Biochemist: The starting design is a 65-residue minibinder against Helicobacter TsaB, a protein required to form threonylcarbamoyladenosine in tRNA.

The target sequence is: MRHIDIVLFSASSPLLCGVYENNTLIEQVQSNELLLVALPRVFESLLPTPKQNPAYADSKINAIYYANGPGSFSALKLTHIFLHTLSNLYDIRLFATSSFYFTQSAYIRAFGTSCFYRNENGEISLVQNVNQDVSNQNAINQNTTDSGVMKNNASFFLPQRLDKSAFNLPTEPLYILPPL

The starting binder is: MAFTEEQVEGFVERMKRISDRMIESIVERSEDLSEEEKEEMEARMRKKAAAKIERATEELRELLQ

Predicted complex (target, then binder):
């Protein structure tokens, strides 16, 4: 019996899902499909099969480590419903961290011209129109994609090594509201 | 963005397949149970899974309406 962990980023597109053994990424899937379609499909594709390890027909998923937000409200709620259904049925533990664990940027695009911003103290807020004035290297760092393949949004990734201690947030959606 | 009923049904079908594979795996790994005990455990698990998936489906439809 192999014990594996799943790491899931589904707070926005693209969906990233990884299989970890001994805190090391061994398989990764990415999807740009609509989350309602992608989430169950990707999870099903990562269940162990006899082809991947004939002596290991089924593995035990010990836990799912995921981003509880910030992100799209519908994506966070859909993720919550899916993961808690699985956890309740199959004794899978859930651990949550911030979406900022999955990027090096202090900014994550939210809606329109607004971004989620994480300050040096780890506090998250919704800020307006700050992509152009993010740093001394404003537009060049974030929004100058004409000469390169850079996106106008933060790139998300799965870490090669899983830091379980970072996943210490409540397993409930983190909804960030705009300031009044 | 509105989801279609077909998309919701697709989600439910995949959830059921995931559930079936996980239940089969758990039953197969229960080496200390008799065949009768395995059959009883499987029936309880499938009944619980059907109920939980139905509830998740209802929550999804409320969310996506």
């Amino acid at each position: 019996m192999r014990h594996i962990d799943i790491v899931l980023f589904s707070a926005s597109s693209p969906l990233l899902c990884g299989v970890y053994e001994n805190n090391t990424l061994i398989e990764q899937v990415q999807s740009n499909e609509l989350l309602l379609v992608a989430l169950p499909r990707v999870f099903e594709s990562l269940l162990p099969t006899p082809k991947q390890n004939p002596a290991y027909a089924d593995s035990k998923i010990n836990a799912i480590y995921y981003a509880n937000g910030p992100g799209s409200f519908s994506a966070l709620k859909l993720t919550h419903i899916f993961l808690h259904t699985l956890s309740n049925l199959y004794d899978i533990r859930l651990f949550a961290t911030s979406s900022f664990y999955f990027t090096q940027s202090a900014y994550i695009r939210a809606f329109g011209t607004s971004c989620f911003y994480r300050n040096e103290n780890g506090e998250i807020s919704l800020v307006q129109n700050v992509n152009q004035d993010v740093s001394n290297q404003n537009a060049i760092n974030q929004n100058t994609t004409d000469s390169g393949v850079m996106k106008n949004n933060a790139s998300f990734f799965l870490p090669q090594r899983l830091d379980k201690s970072a996943f210490n947030l409540p397993t409930e959606p983190l909804y960030i509201l705009p300031p009044l | 963005m509105a989801f279609t009923e077909e998309q919701v049904e697709g989600f439910v079908e995949r959830m059921k397949r995931i559930s079936d594979r996980m239940i089969e795996s758990i039953v197969e790994r229960s080496e200390d149970l008799s065949e009768e005990e395995k059959e009883e455990m499987e029936a309880r698990m499938r009944k619980k899974a059907a109920a939980k998936i139905e509830r998740a489906t209802e929550e999804l439809r409320e969310l996506l309406q």

How does it sit?

Structural biologist: Two binder helices lie against a mostly helical site. On the first, Phe3, Phe11, Met15 and Ile18 cover a largely hydrophobic stretch that includes the target's Leu36, Pro40, Phe43 and Phe82, while the binder's Arg14 and Arg17 form salt bridges with target Glu44. The second helix rests on target Lys77, Ile81 and Leu89. Every structure and effect here comes from computational prediction of the interface, not from measurement.

Biochemist: What happens with the binder substitutions Arg29Gln and Ala56Met?

Structural biologist: They are expected to enhance affinity. On the second helix, Ala56 hardly reaches the target, whereas the longer Met56 rests against target Thr85. On the first, Gln29 only grazes target Met1, which the arginine lay against. Binder Met15 also gains target Leu86, though some packing is lost elsewhere. Better filling near Thr85 is a plausible reason, but neither substitution is tested alone. Both are carried forward in the best design so far.

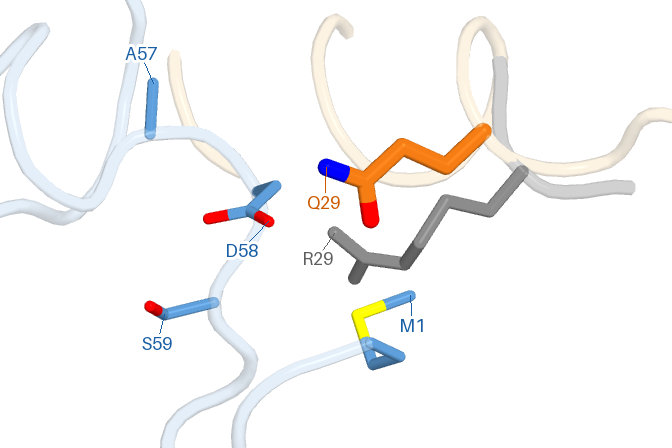
Arg29Gln near target Met1 and Asp58, with the old side chain gray, the new one orange and target residues blue. Only one of the repeated predictions is pictured each time, with dashes for its possible hydrogen bonds; the description keeps to bonds found in a majority of the models.

Biochemist: What about adding Arg14Val and Met22Val?

Structural biologist: That is expected to reduce affinity sharply. Both first-helix side chains become shorter. Val14 gives up the salt bridge to target Glu44 and contact with Arg41, while Val22 keeps target Tyr90 but misses Leu47. Binder Ile18 also comes away from target Pro40 and Phe43. Valine may simply cover too little surface here, and the candidate is dropped.

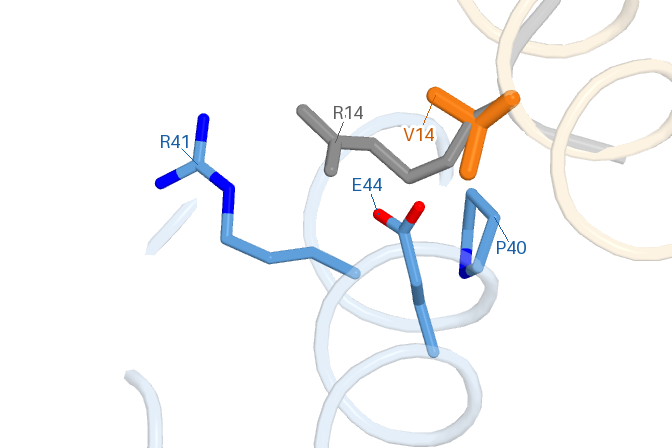
Arg14Val beside target Pro40, Arg41 and Glu44.

Biochemist: How do Phe3Leu, Ile18Arg, Arg21Tyr and Met56Tyr fare?

Structural biologist: They are expected to hurt badly. The binder cannot be placed with confidence, so its new contacts are unknown. Ile18 had been lying against target Pro40, Phe43, Glu44 and Leu47. Putting a charge into that mostly nonpolar patch could be costly, although any of the other substitutions could contribute.

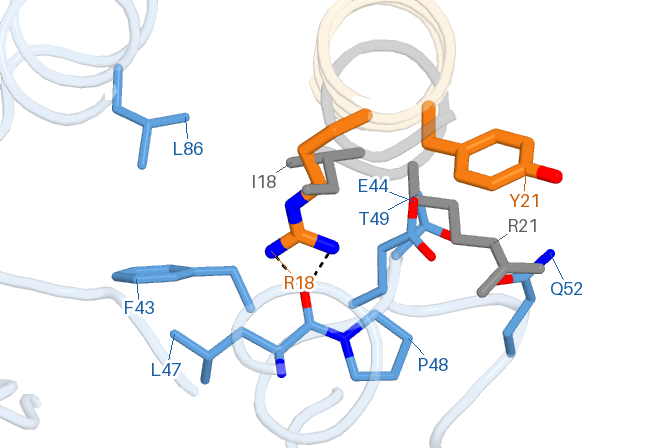
Ile18Arg and Arg21Tyr with target Phe43, Glu44 and Leu47.

Biochemist: And Arg21Glu, Gln29Thr, Ala49Val and Glu59Asp?

Structural biologist: This set is also expected to reduce affinity greatly, again without a reliable binding arrangement. In the best design so far, binder Arg21 pairs with target Glu44, so a glutamate there might be repelled. Asp59 also shortens a side chain that lay on target Ile81. Both explanations are conjecture.

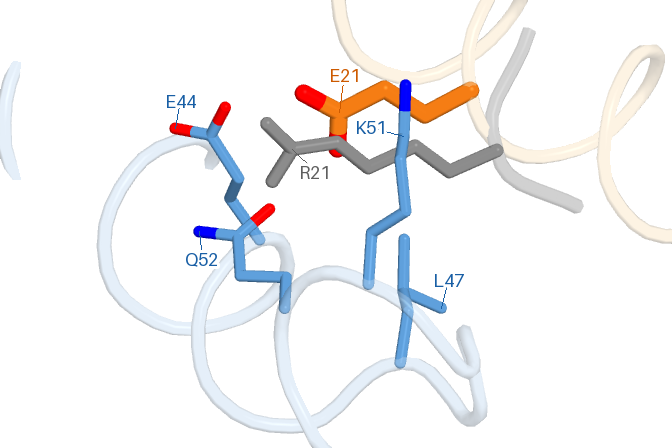
Arg21Glu with target Glu44, Leu47, Lys51 and Gln52.

Biochemist: What do Phe3Ile, Arg21Val, Gln29Lys and Ala49Trp do?

Structural biologist: Together they are expected to hurt. Lys29 gains hydrogen bonds to the target backbone at Ala57 and Ser59, and Trp49 covers target Leu89 and Tyr90. However, Ile3 loses most of the phenylalanine's contact with target Leu34 and Leu36, Val21 cannot pair with target Glu44, and binder Met15 leaves target Thr85. The new contacts apparently do not make up the cost.

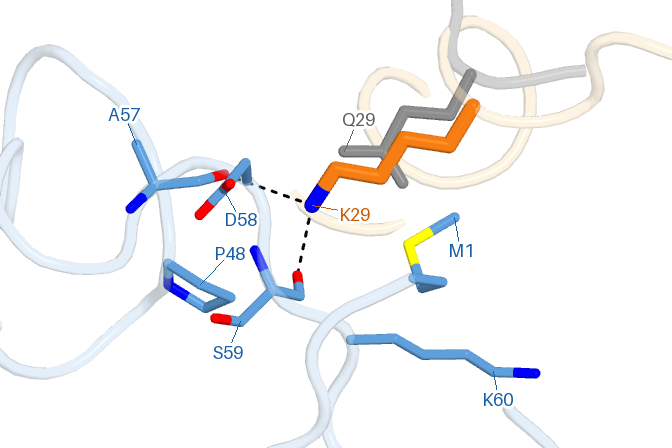
Gln29Lys near target Met1, Ala57, Asp58 and Ser59.

Biochemist: Next come Phe11Trp, Arg14Trp, Ile23Arg and Ile26Ser.

Structural biologist: That candidate is expected to reduce affinity substantially. Trp11 keeps the same partners, and Trp14 trades the salt bridge with target Glu44 for hydrogen bonds and aromatic packing. Farther along the first helix, Arg23 and Ser26 make no consistent contact, and Ser19 loses its side-chain hydrogen bond to target Tyr90. Loosening the hold on that tyrosine may be part of the penalty.

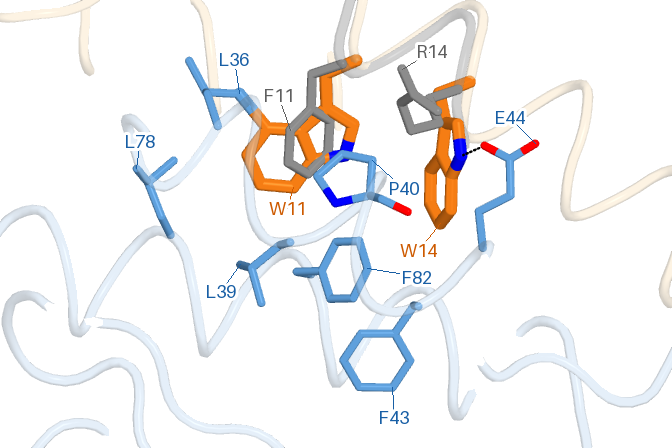
Arg14Trp and Phe11Trp among target Leu36, Pro40, Glu44 and Phe82.

Biochemist: What about Lys48His and Leu60Ile, on the second helix?

Structural biologist: Affinity is expected to stay about the same. His48 loses the lysine's hydrogen bond to the backbone of target Asn88, while Ile60 keeps target Ile81 and adds Leu78. The effects may cancel, or both may be small. Neither substitution is kept.

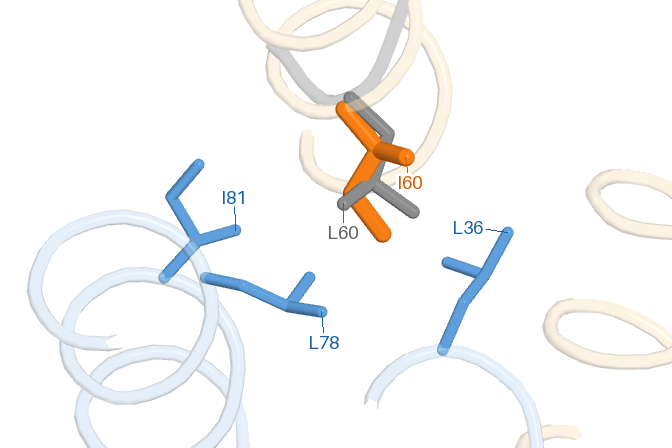
Leu60Ile beside target Leu36, Leu78 and Ile81.

Biochemist: And Phe11Val, Arg14Tyr, Met22Lys and Ala49Gln?

Structural biologist: They are expected neither to help nor to hurt appreciably. The binder shifts, with Val11 losing target Leu78 and Ile18 losing target Pro40 and Phe43. Tyr14 has no salt bridge but lies against target Phe43 and Phe82. Meanwhile, Lys22 pairs with target Asp91, and Gln29's role aside, Gln49 hydrogen-bonds to the backbone of target Leu89. This looks like a comparable alternative fit, and the best design so far stands.

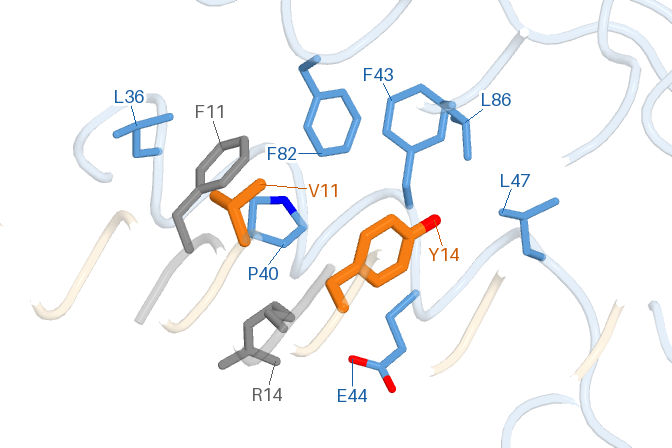
Arg14Tyr and Phe11Val among target Leu36, Pro40, Phe43 and Phe82.

Biochemist: How does Ile18Phe with Leu60Asn compare?

Structural biologist: The pair is expected to hurt considerably. Phe18 reaches target Leu86 but leaves Pro40, and Asn60 sets a polar amide against the target's hydrophobic Ile81. Binder Glu59 loses that isoleucine, and Lys48 loses its hydrogen bond to target Asn88. The ring may fit poorly, the amide may be costly to bury, or both.

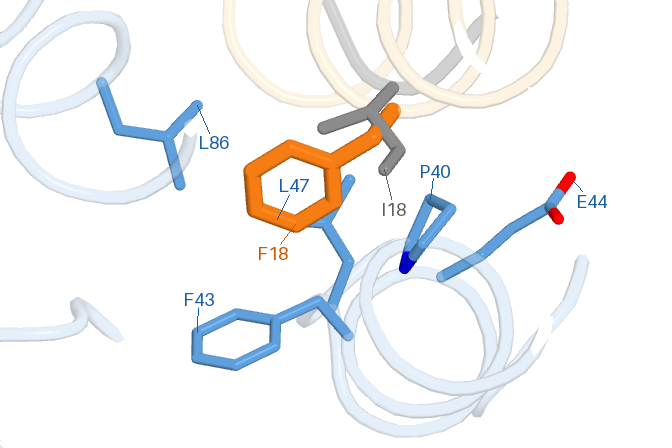
Ile18Phe with target Pro40, Phe43, Leu47 and Leu86.

Biochemist: What follows from Gln7Met, Arg14Gln, Arg21Ser and Lys48Trp?

Structural biologist: A large reduction in affinity is expected. Met7 settles more closely on target Leu34 and Leu36, and Trp48 retains the bond to target Asn88. But both arginines' salt bridges to target Glu44 disappear, with only a neutral hydrogen bond from Gln14 in exchange. Binder Ser19 also loses its side-chain bond to target Tyr90. Those polar losses could outweigh the extra packing.

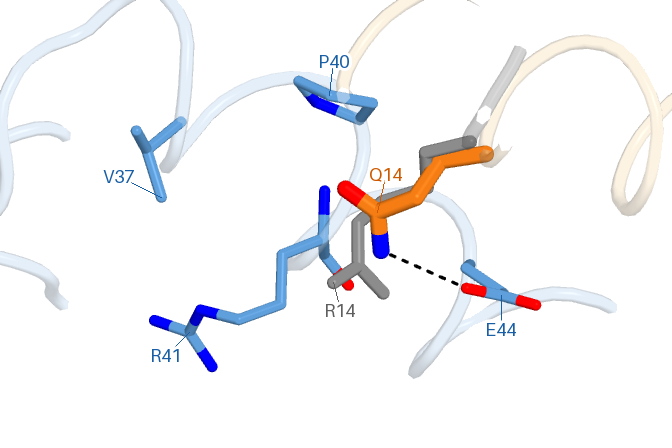
Arg14Gln beside target Val37, Pro40, Arg41 and Glu44.

Biochemist: What about Ser19Thr and Ile23Thr?

Structural biologist: These are expected to help. They sit a turn apart on the first helix, facing target Tyr90. Thr19 keeps a backbone hydrogen bond and exchanges the serine's side-chain bond for packing on the tyrosine. Thr23 supplies a hydrogen bond where isoleucine made only glancing contact. Threonine offers both a methyl and a hydroxyl, which plausibly suits a partner with a nonpolar ring and a polar tip. Binder Lys48 and Lys52 also gain packing on target Leu89 and Asn88, respectively. Both threonines join the best design so far.

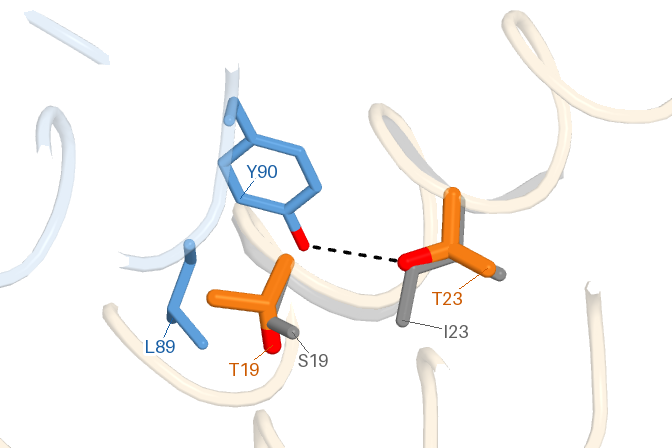
Ser19Thr and Ile23Thr beside target Leu89 and Tyr90.

Biochemist: From there, what do Phe3Leu, Val8Gln, Arg17Gln and Gln29Ile do?

Structural biologist: They are expected to reduce affinity markedly. Leu3 lies on target Leu34 and Leu36, and Gln8, like the valine, only brushes Leu36. Gln17 loses a salt bridge to target Glu44, and Ile29 draws back from target Met1. These contact changes do not clearly explain so large an effect.

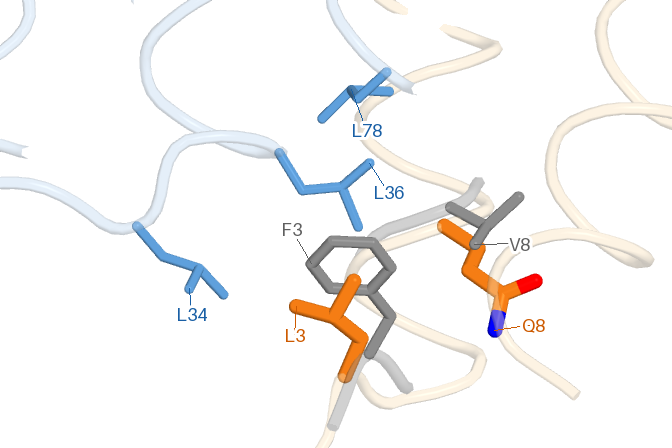
Phe3Leu and Val8Gln near target Leu34, Leu36 and Leu78.

Biochemist: And Arg14Phe with Met45Tyr?

Structural biologist: That is expected to hurt a great deal. On the second helix, Tyr45 contacts target Tyr90 as methionine did. Phe14 keeps target Pro40 but loses Arg41 and the Glu44 salt bridge, and binder Ile18 loses target Phe43. Position 14 is the likelier cause: unlike the earlier tyrosine, this ring finds no new partners to compensate.

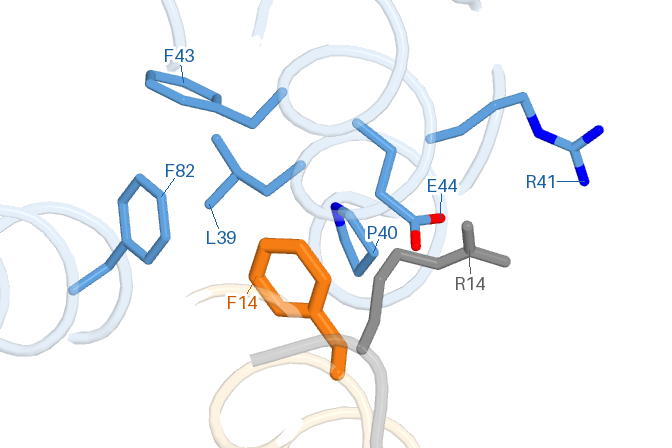
Arg14Phe with target Pro40, Arg41, Phe43 and Glu44.

Biochemist: How about Gln7Leu, Ile18Val, Thr19Asp and Arg21Trp?

Structural biologist: This candidate is expected to reduce affinity. Leu7 rests on target Leu36, Asp19 hydrogen-bonds to target Tyr90, and Trp21 swaps a salt bridge for a bond to the backbone of target Pro48. The smaller Val18 misses target Pro40 and Leu47, while binder Phe11 and Met15 lose target Leu78 and Thr85, respectively. Thinner central packing may be responsible.

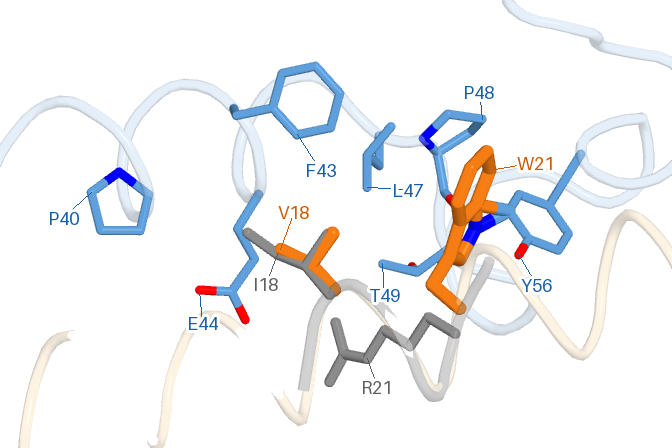
Ile18Val and Arg21Trp near target Phe43, Glu44, Leu47 and Pro48.

Biochemist: What happens with Gln7Lys, Arg17Asn, Arg21Ser and Met22Ile?

Structural biologist: The combination is expected to enhance affinity. Lys7 lies along target Leu34, Leu36 and Val37, probably using its long hydrocarbon stem, where glutamine made little contact. Ile22 keeps target Leu47 and Tyr90, Ile18 gains target Phe82, and Gln29 bonds to the backbone of target Asp58. Asn17 and Ser21 give up salt bridges to target Glu44, which seem dispensable here, with binder Arg14 still in place. Removing Arg21 may also relieve repulsion from target Lys51. All four are kept and share the credit.

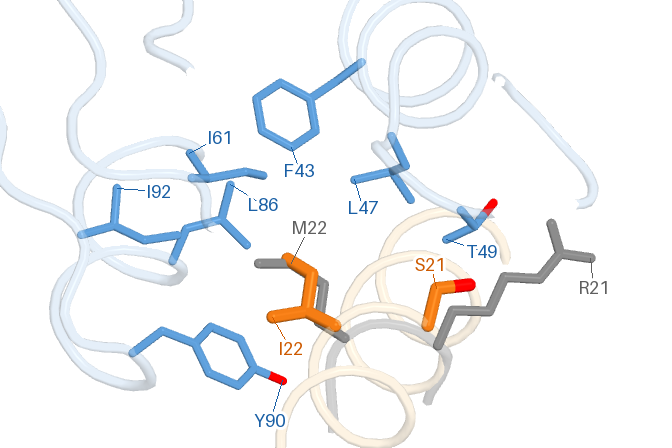
Met22Ile and Arg21Ser near target Leu47, Thr49 and Tyr90.

Biochemist: And Thr23Tyr with Glu59Asp on that design?

Structural biologist: They are expected to hurt severely. Tyr23 lies against target Tyr90 and bonds to the backbone of Leu89, but the threonine's hydrogen bond to Tyr90 is gone. Although binder Thr19 gains a bond to that tyrosine, Ile26 loses touch with it, and the recent Ile18 and Gln29 gains disappear. Asp59 still meets target Ile81. The bulky ring may be displacing its neighbours, though the aspartate could contribute.

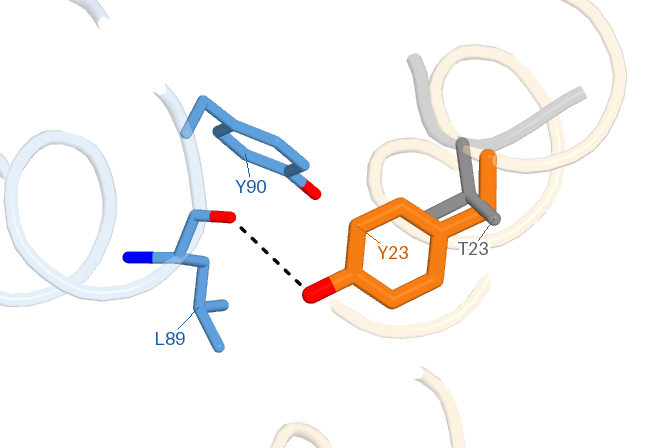
Thr23Tyr beside target Leu89 and Tyr90.

Biochemist: What about Phe11Met and Arg14Gln?

Structural biologist: They are expected to reduce affinity. Met11 retains the phenylalanine's partners, while Gln14 replaces the salt bridge to target Glu44 with a hydrogen bond. Binder Thr19 and Thr23 also lose their hydrogen bonds to target Tyr90, suggesting that the disturbance extends along the helix. Neither substitution is kept.

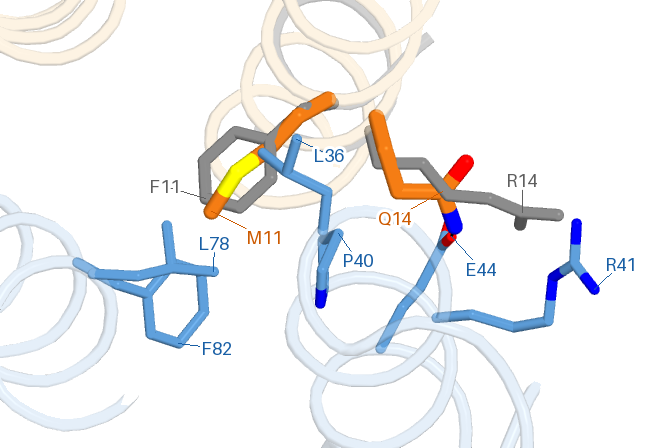
Phe11Met and Arg14Gln among target Leu36, Pro40, Glu44 and Phe82.

Biochemist: Which design is best overall?

Structural biologist: The one carrying Gln7Lys, Arg17Asn, Ser19Thr, Arg21Ser, Met22Ile, Ile23Thr, Arg29Gln and Ala56Met. Together these are expected to enhance affinity greatly over the start, and the interface is predicted with confidence.

Its sequence is: MAFTEEKVEGFVERMKNITDSITESIVEQSEDLSEEEKEEMEARMRKKAAAKIERMTEELRELLQ

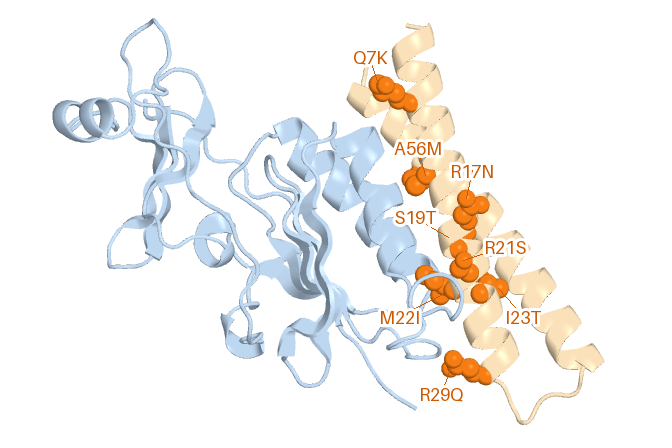
The final complex, with the target pale blue, the binder pale orange and side chains that differ from the start as orange spheres.

Biochemist: So what does this target want from a binder?

Structural biologist: The predictions favor a hydrophobic first-helix face, with Phe11, Met15, Ile18 and Ile22 covering target Leu36, Pro40, Phe43, Leu47 and Phe82. Beside it, they favor a long Lys7 over target Leu34 and Val37, and Arg14 paired with target Glu44. Small polar residues can serve at binder positions 17 and 21. Around target Tyr90, the preferred arrangement combines compact, hydrogen-bonding Thr19 and Thr23 with nonpolar Ile26 and Met45. On the second helix, Met56 and Leu60 provide nonpolar cover for target Ile81.

The predictions disfavor candidates that replace binder Ile18 with something charged, larger or smaller, put bulky residues at 23, shorten Glu59 or make position 60 polar. Replacing Arg14 breaks even only in a shifted fit with new contacts. Because the substitutions come in groups, these preferences are inferences, but they suggest preserving the central packing and its polar partners before adding contacts at the edges.